Side-chain changes in a minibinder against a stress-response A/B barrel protein

The target was the stress-response A/B barrel domain-containing protein from Peptostreptococcus.

Target sequence: MQHIVMLKFDKKQDESTLGPIVSSIYDQLRDEYKVIDSYKYHTNCLDLDPNMDLVIFVNIPKGQELSKYIKHPRHVDFLNKMKEIGLASKAAIDIEI

Starting binder sequence: QHPIIASLGGYDAADQNFLETLGEKLVQKVEKIIEDNKGDAEKVADKMIELLSNAPNDPEYTKHDDALADLQEALFRKAEKKLGVSLSKFLF

Predicted complex (target, then binder):
Amino acid sequence: MQHIVMLKFDKKQDESTLGPIVSSIYDQLRDEYKVIDSYKYHTNCLDLDPNMDLVIFVNIPKGQELSKYIKHPRHVDFLNKMKEIGLASKAAIDIEI
Amino acid sequence: QHPIIASLGGYDAADQNFLETLGEKLVQKVEKIIEDNKGDAEKVADKMIELLSNAPNDPEYTKHDDALADLQEALFRKAEKKLGVSLSKFLF
């Protein structure tokens, strides 16, 4: 299963701010905690309203509950960091792959 | 022993001691958040996110990472049960 989340901030955030936060946390979720198989992220490249600022694709291990990732302490740390830099809206979808 | 901690099992002595000391303090703080914000699921989720976000940056907690992750999942399930609603829309 793949969990896909898109985030938008009160003031546009770019790769220089978002990249280090996403990569440091999601590398640990993948490599240290092993609650995800892999991830990738992209920041918005066009200044168009209503575009989102960030998308993250998260591959969940086969047979693993999404809650192991979603409720994980390091993911909750990520959510708090996003709130601190002005998270304004979010959307998510879960897909079979 | 707190019922949430009693419901968790299969830990070595170090992890069990962590649950019975630092873990119990987290349980008490989360129970207060739920009680103080009953009926406001978003506020409970926001306060739990703020509280629980510190543990992953503290070696006293991260050296017990499997036990901490299990406890935290149990704490979110307790909050959802007490509130009668899912918190999943606040945990993305």

All structures and binding effects described here were computed, and only experiments could confirm them.

1. The changes L68M, D70M and L91T together were predicted to weaken binding greatly relative to the starting design, which served as the reference, the best design so far. In the reference, binder Leu68 lay against target Pro73, binder Asp70 grazed target Lys68, and binder Leu91, in the terminal loop, nestled among target Ile70, Lys71 and Leu79. The variant could not be placed reliably on the target. A smaller, more polar threonine may have suited the Leu91 site poorly, but the three effects could not be separated. None of the changes was kept.

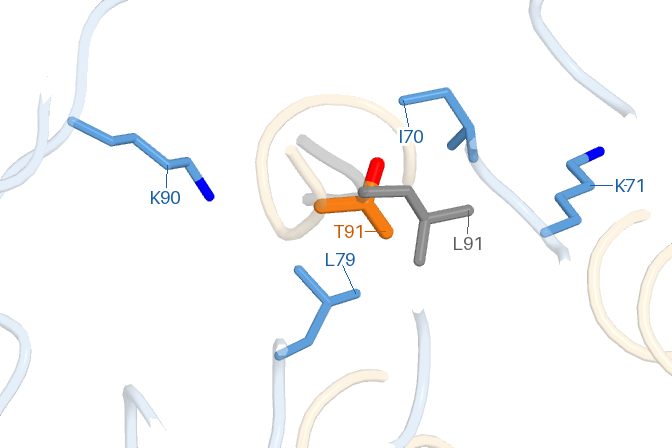
The L91T change beside target Ile70, Lys71, Leu79 and Lys90, with the old side chain in gray, the new one in orange and target residues in blue. Only one of the repeated predictions is pictured each time, with dashes for its possible hydrogen bonds; the discussion ignores those that don't recur across predictions.

2. With E50L, L68V and E80D, the design ranked lower than the reference and was set aside. Binder residue 50 still only brushed target Asn80, valine at 68 still met target Pro73, and aspartate at 80 preserved the salt bridge to target Lys71. Elsewhere, binder Leu91 lost its contact with that lysine. The shorter side chains at 68 and 80 may have fitted less well, although no single change could be blamed.

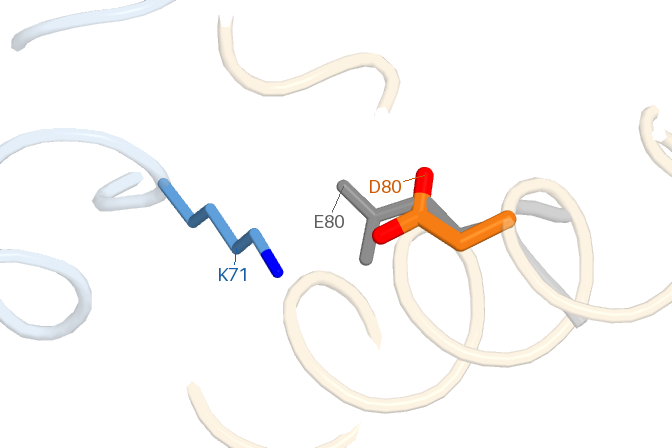
The E80D change in the binder, shown with target Lys71.

3. The single change E73G decreased predicted affinity. Binder Glu73, in helix 5, had formed a hydrogen bond to target Ser67 and a salt bridge with target Lys68. Glycine made neither and had only a glancing contact with target Lys71. The missing polar interactions probably explained the decline, perhaps together with glycine's tendency to destabilize helices. Glu73 was retained.

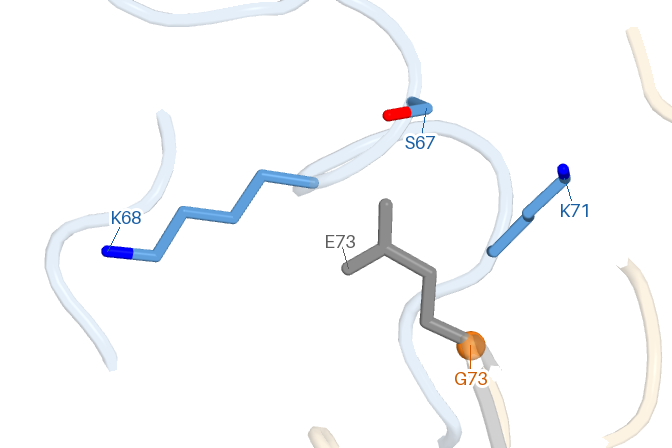
The E73G change near target Ser67, Lys68 and Lys71.

4. P56A, in binder helix 3, was predicted to strengthen binding. The proline had rested against target Pro73, Arg74 and Asp77, whereas alanine kept the Pro73 contact and made a backbone hydrogen bond to Arg74. Nearby, binder Ser53 gained a hydrogen bond to target Asp77, while binder Asn57 lost one to target Arg74. Proline restricts the backbone and lacks an amide hydrogen, so alanine may have let this stretch of helix settle more comfortably against the target. This design became the reference.

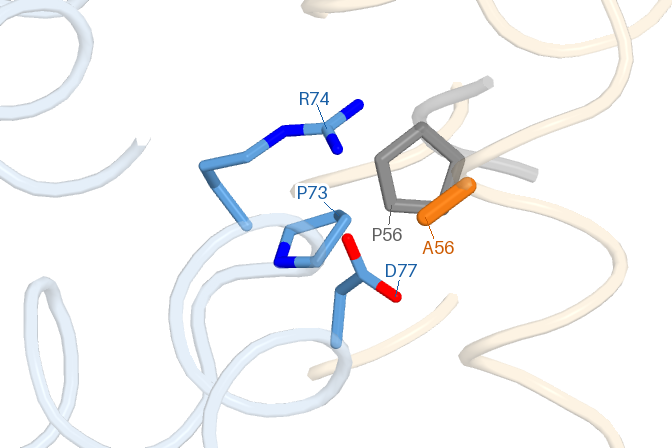
The P56A change with target Pro73, Arg74 and Asp77.

5. Combining D46K, F76E and E80D made predicted binding much weaker. In the reference, binder Asp46 and Glu80 formed salt bridges with target Lys83 and Lys71, respectively, and binder Phe76 lay across target Lys71 and Val76. No dependable model of the variant's complex emerged. Lysine at 46 would face a like charge, and glutamate at 76 would put a charge where an aromatic ring had covered nonpolar atoms. Either was a plausible cause, but neither was tested alone, and the reference stood.

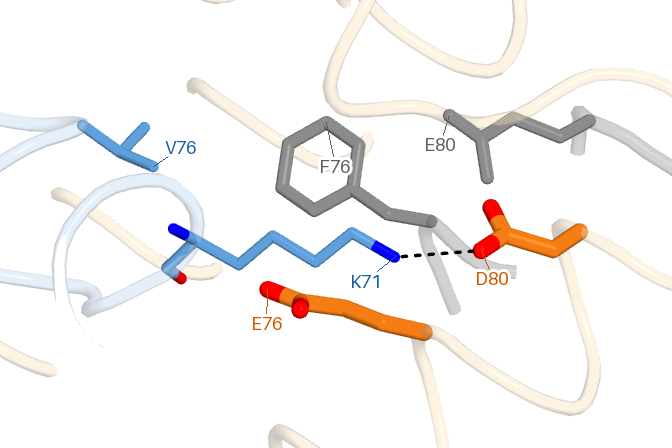
The F76E and E80D changes beside target Lys71 and Val76.

6. The I49L variant ranked far lower than the reference. Binder Ile49, in helix 3, had contacted target Val76, Leu79 and Asn80; leucine kept the first two but reached Lys83 in place of Asn80. The two side chains are equal in size and similarly hydrophobic, but they branch at different carbons. The result therefore suggested that this face of the target helix was sensitive to shape, although the modest shift in contacts did not fully explain so large a loss. Isoleucine stayed.

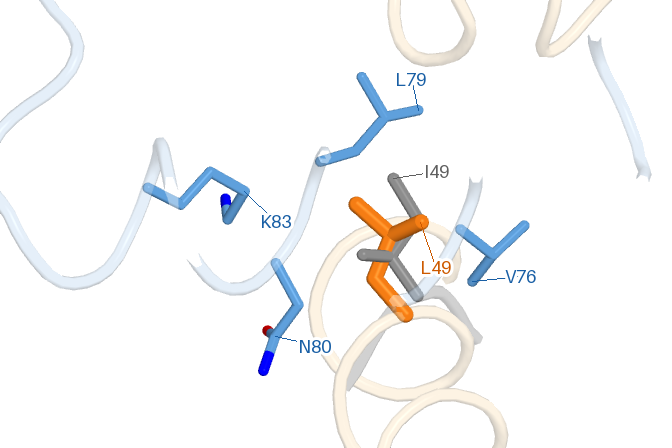
The I49L change among target Val76, Leu79, Asn80 and Lys83.

7. Q72E, in binder helix 5, was expected to hurt binding severely. Binder Gln72 had touched target Pro73 and formed a hydrogen bond to the backbone of target Lys71. Glutamate kept only the proline contact. Unlike an amide, a charged carboxylate cannot donate a hydrogen bond, and it is costly to remove from water. A partly buried charge was thus a likely cause, and the change was dropped.

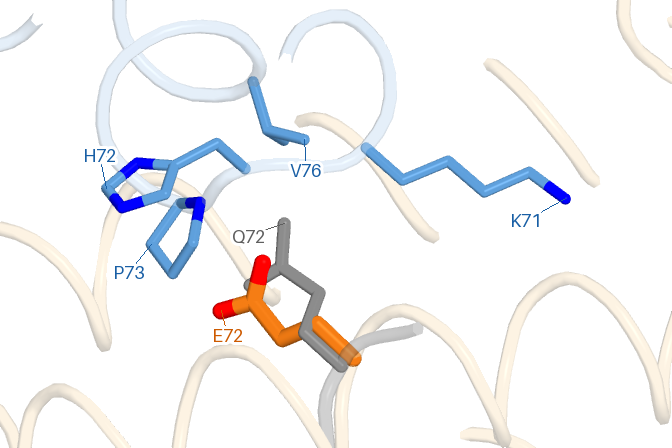
The Q72E change with target Lys71, His72, Pro73 and Val76.

8. With D65M, predicted affinity increased greatly. Binder Asp65, in helix 5, had contacted target Tyr33 while sitting close to the like charge of target Glu32. Methionine kept the tyrosine contact and extended to target His72 and Pro73. It probably helped both by removing repulsion and by fitting a flexible, nonpolar chain against these three rings. Elsewhere, binder Arg77 no longer lay near the positive charge of target Lys71, binder Glu80 lost its salt bridge to that lysine, and binder Leu91 lost contact with target Ile70. The design, now carrying P56A and D65M, became the reference.

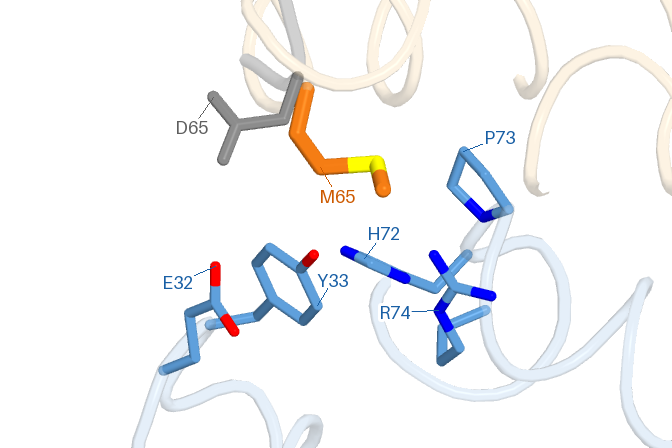
The D65M change beside target Glu32, Tyr33, His72, Pro73 and Arg74.

9. L52F left predicted binding about the same. Binder Leu52, in helix 3, only skimmed target Val76, and phenylalanine did no more. The larger ring apparently found little extra surface to cover in this setting, and the reference was unchanged.

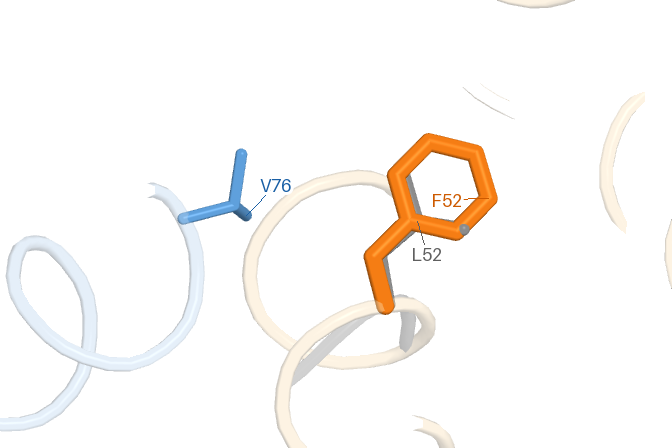
The L52F change next to target Val76.

10. The R77D variant ranked about level with the reference. Binder Arg77, in helix 5, had no persistent contact with the target, whereas aspartate formed a salt bridge with target Lys71. Ion pairs near a protein surface often contribute little because water already stabilizes both charges, which may have been the case here. The change was not carried forward.

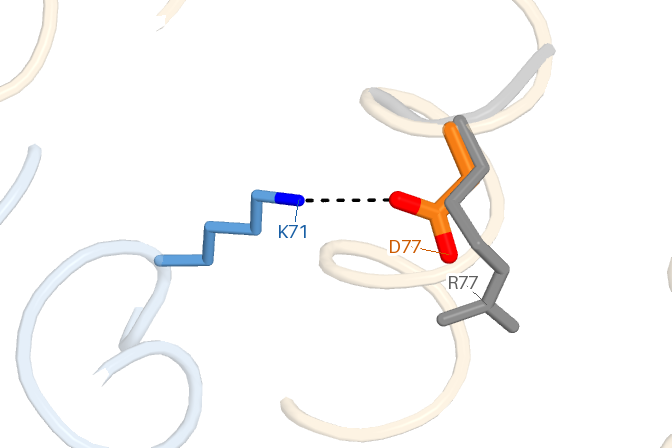
The R77D change, shown with target Lys71.

11. Together, I49L, E73L and F76M were predicted to weaken binding sharply. Binder Leu49 touched only target Val76. Leucine at binder position 73 still lay against target Lys71 but could not make glutamate's hydrogen bond to target Ser67, and methionine at 76 kept target Lys71 while losing target Val76. In the terminal loop, binder Leu91 regained target Ile70, but binder Phe92 lost its backbone hydrogen bond to target His3 and its contact with target Leu87. Since I49L alone had caused a large predicted loss in trial 6, the cost of the other two changes remained uncertain. All three were discarded.

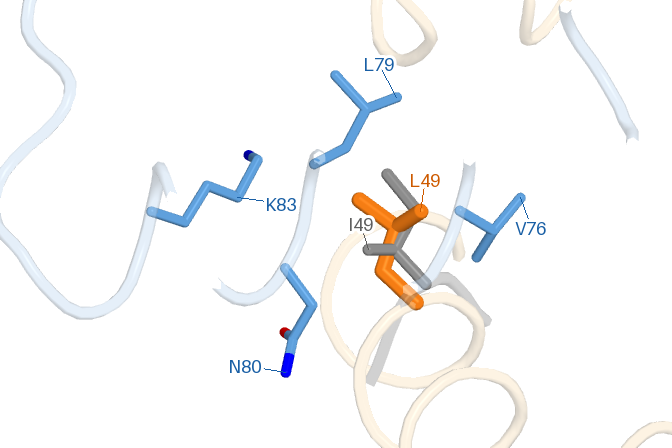
The I49L change of this trial, with target Val76, Leu79, Asn80 and Lys83.

12. E24L had no appreciable effect on predicted affinity. At this position in binder helix 2, neither glutamate nor leucine made lasting contact with the target, which probably explained why removing the charge mattered so little. The reference remained as it was.

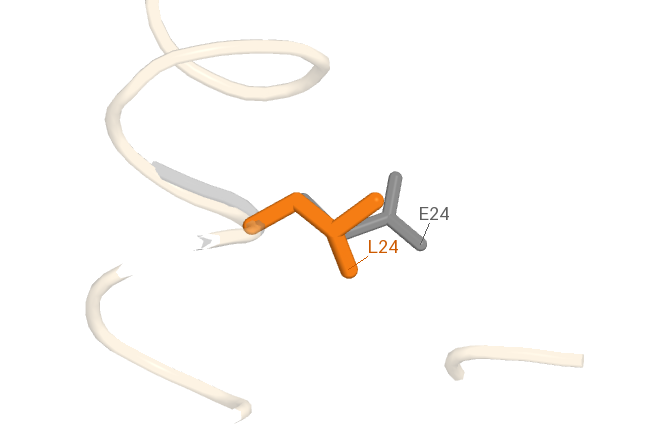
The E24L change, with no target residue near enough to be drawn.

13. When E50L was made alone, predicted binding was essentially unchanged. Both glutamate and leucine at this helix 3 position made only marginal contact with target Asn80. Binder Phe92 lost its backbone hydrogen bond to target His3 without evident cost. The result hinted that the decline in trial 2 had come from L68V, E80D or both, although the reference had changed since then. Glu50 was retained.

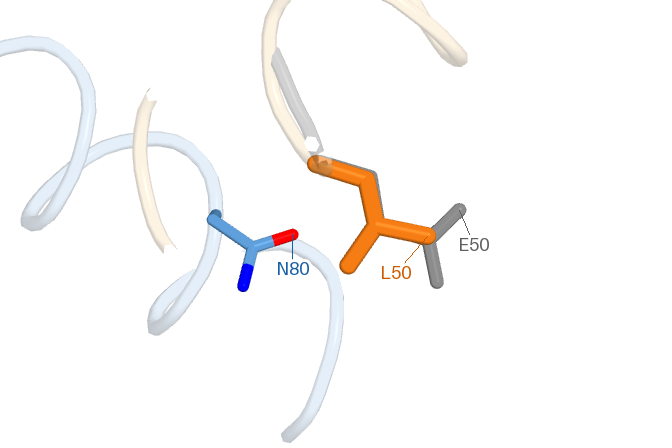
The E50L change near target Asn80.

14. Q72K decreased predicted affinity steeply. Like glutamine, lysine formed a hydrogen bond to the backbone of target Lys71 and touched target Pro73, and it also pressed against target Lys71, His72 and Val76. However, binder Phe76 lost its contacts with target Lys71 and Val76, and binder Glu73 lost its hydrogen bond to target Ser67, while binder Leu91 gained contact with target Leu79. The long lysine may have displaced its neighbors while bringing a charge into a sheltered site. Both an acidic and a basic residue had now fared badly here, and the reference kept glutamine.

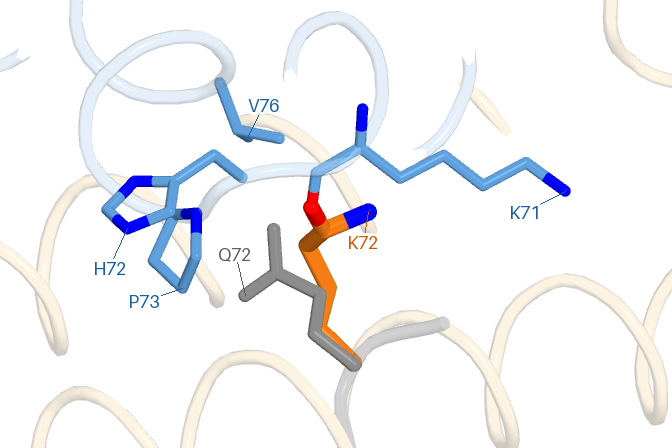
The Q72K change among target Lys71, His72, Pro73 and Val76.

15. The combination of E24L, L52F and Q72V ranked higher than the reference. Binder Val72 gave up glutamine's hydrogen bond to the backbone of target Lys71 but stayed against target Pro73. Binder Phe52 now made full contact with target Val76, which leucine had only grazed, while binder Leu24 remained outside the interface. Because E24L and L52F had each been neutral on the same reference, Q72V was probably needed for the gain, though it was never tested alone. The compact valine may have let the phenylalanine ring approach the target. The hydrogen bond was evidently dispensable here, supporting charge as the likelier problem with Glu72. All three changes entered the new reference.

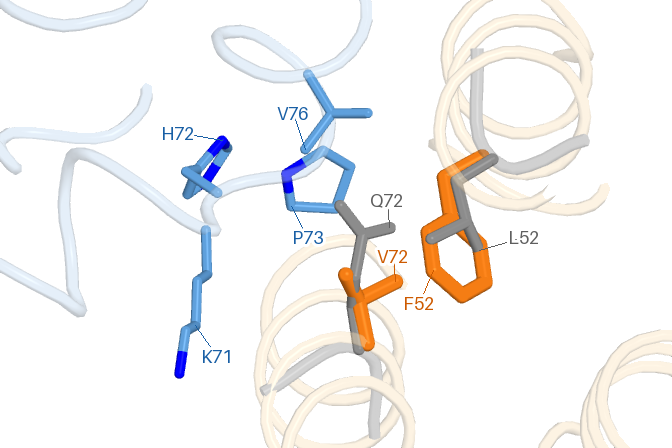
The Q72V and L52F changes with target Lys71, His72, Pro73 and Val76.

16. L22K was expected neither to help nor to hurt appreciably. Binder Leu22, in helix 2, had no consistent contact with the target, and lysine acquired none. The added charge presumably lay too far from the interface to matter, and the change was not adopted.

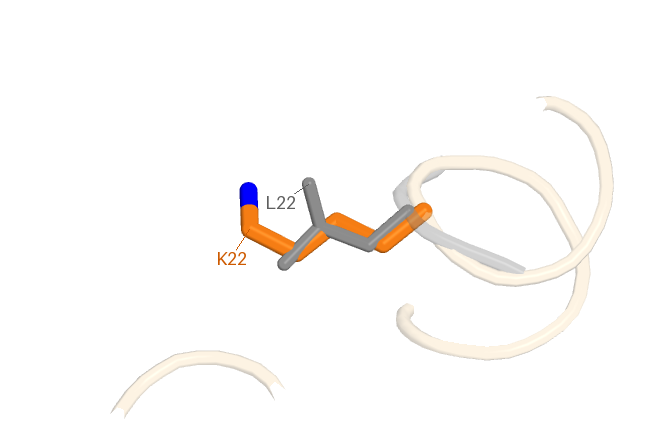
The L22K change, with no target residue close enough to appear.

17. With L22G, the design ranked about the same as the reference, which again stood. Glycine, like leucine, formed no stable contact with the target. Predicted binding thus seemed indifferent to this side chain, although that did not establish that the binder would fold equally well without it.

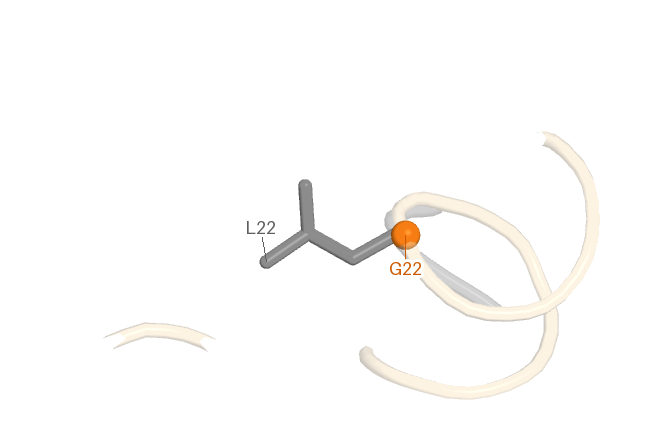
The L22G change, with no target residue within drawing range.

The best design overall came from trial 15. It carried E24L, L52F, P56A, D65M and Q72V, its interface was modelled with confidence, and its predicted binding was much stronger than that of the starting design.

Final binder sequence: QHPIIASLGGYDAADQNFLETLGLKLVQKVEKIIEDNKGDAEKVADKMIELFSNAANDPEYTKHMDALADLVEALFRKAEKKLGVSLSKFLF

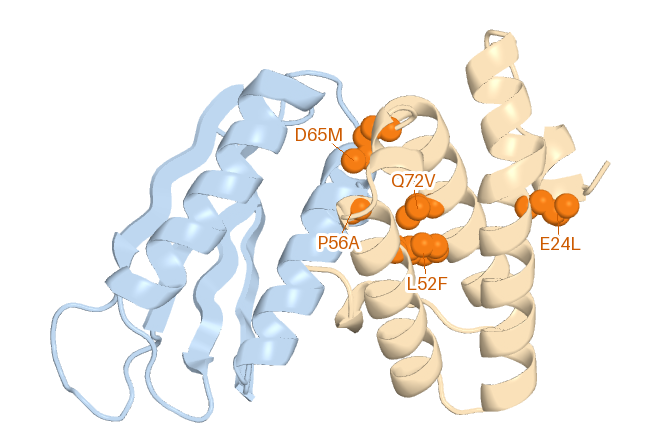
The whole final complex, with the target in pale blue, the binder in pale orange and the side chains that differ from the start as orange spheres.

The predictions favored a binder that covered target Pro73 and Val76 with well-fitted nonpolar side chains. Binder Ala56, Met65, Leu68, Ala69 and Val72 surrounded the proline, and binder Ile49, Phe52 and Phe76 met the valine. The clearest preferences were for methionine over aspartate at 65, isoleucine over leucine at 49, and alanine over proline at 56. Position 72 favored an uncharged residue, with valine ranking best when accompanied by Phe52 and Leu24. In the terminal loop, binder Leu91 and Phe92 supplied further nonpolar contact, although their individual contributions were not isolated.

Around this center, the favored design kept polar partners: binder Glu73 for target Ser67, binder Asp46 for target Lys83, and binder Ser53 and Asn57 for target Asp77. Of these, only Glu73 was tested alone. Single changes at binder positions 22, 24, 50 and 77 made little predicted difference. The predictions argued against an acidic side chain near target Glu32, a charge of either sign at binder position 72, glycine at 73 and, less certainly, lysine at 46, glutamate at 76 or threonine at 91.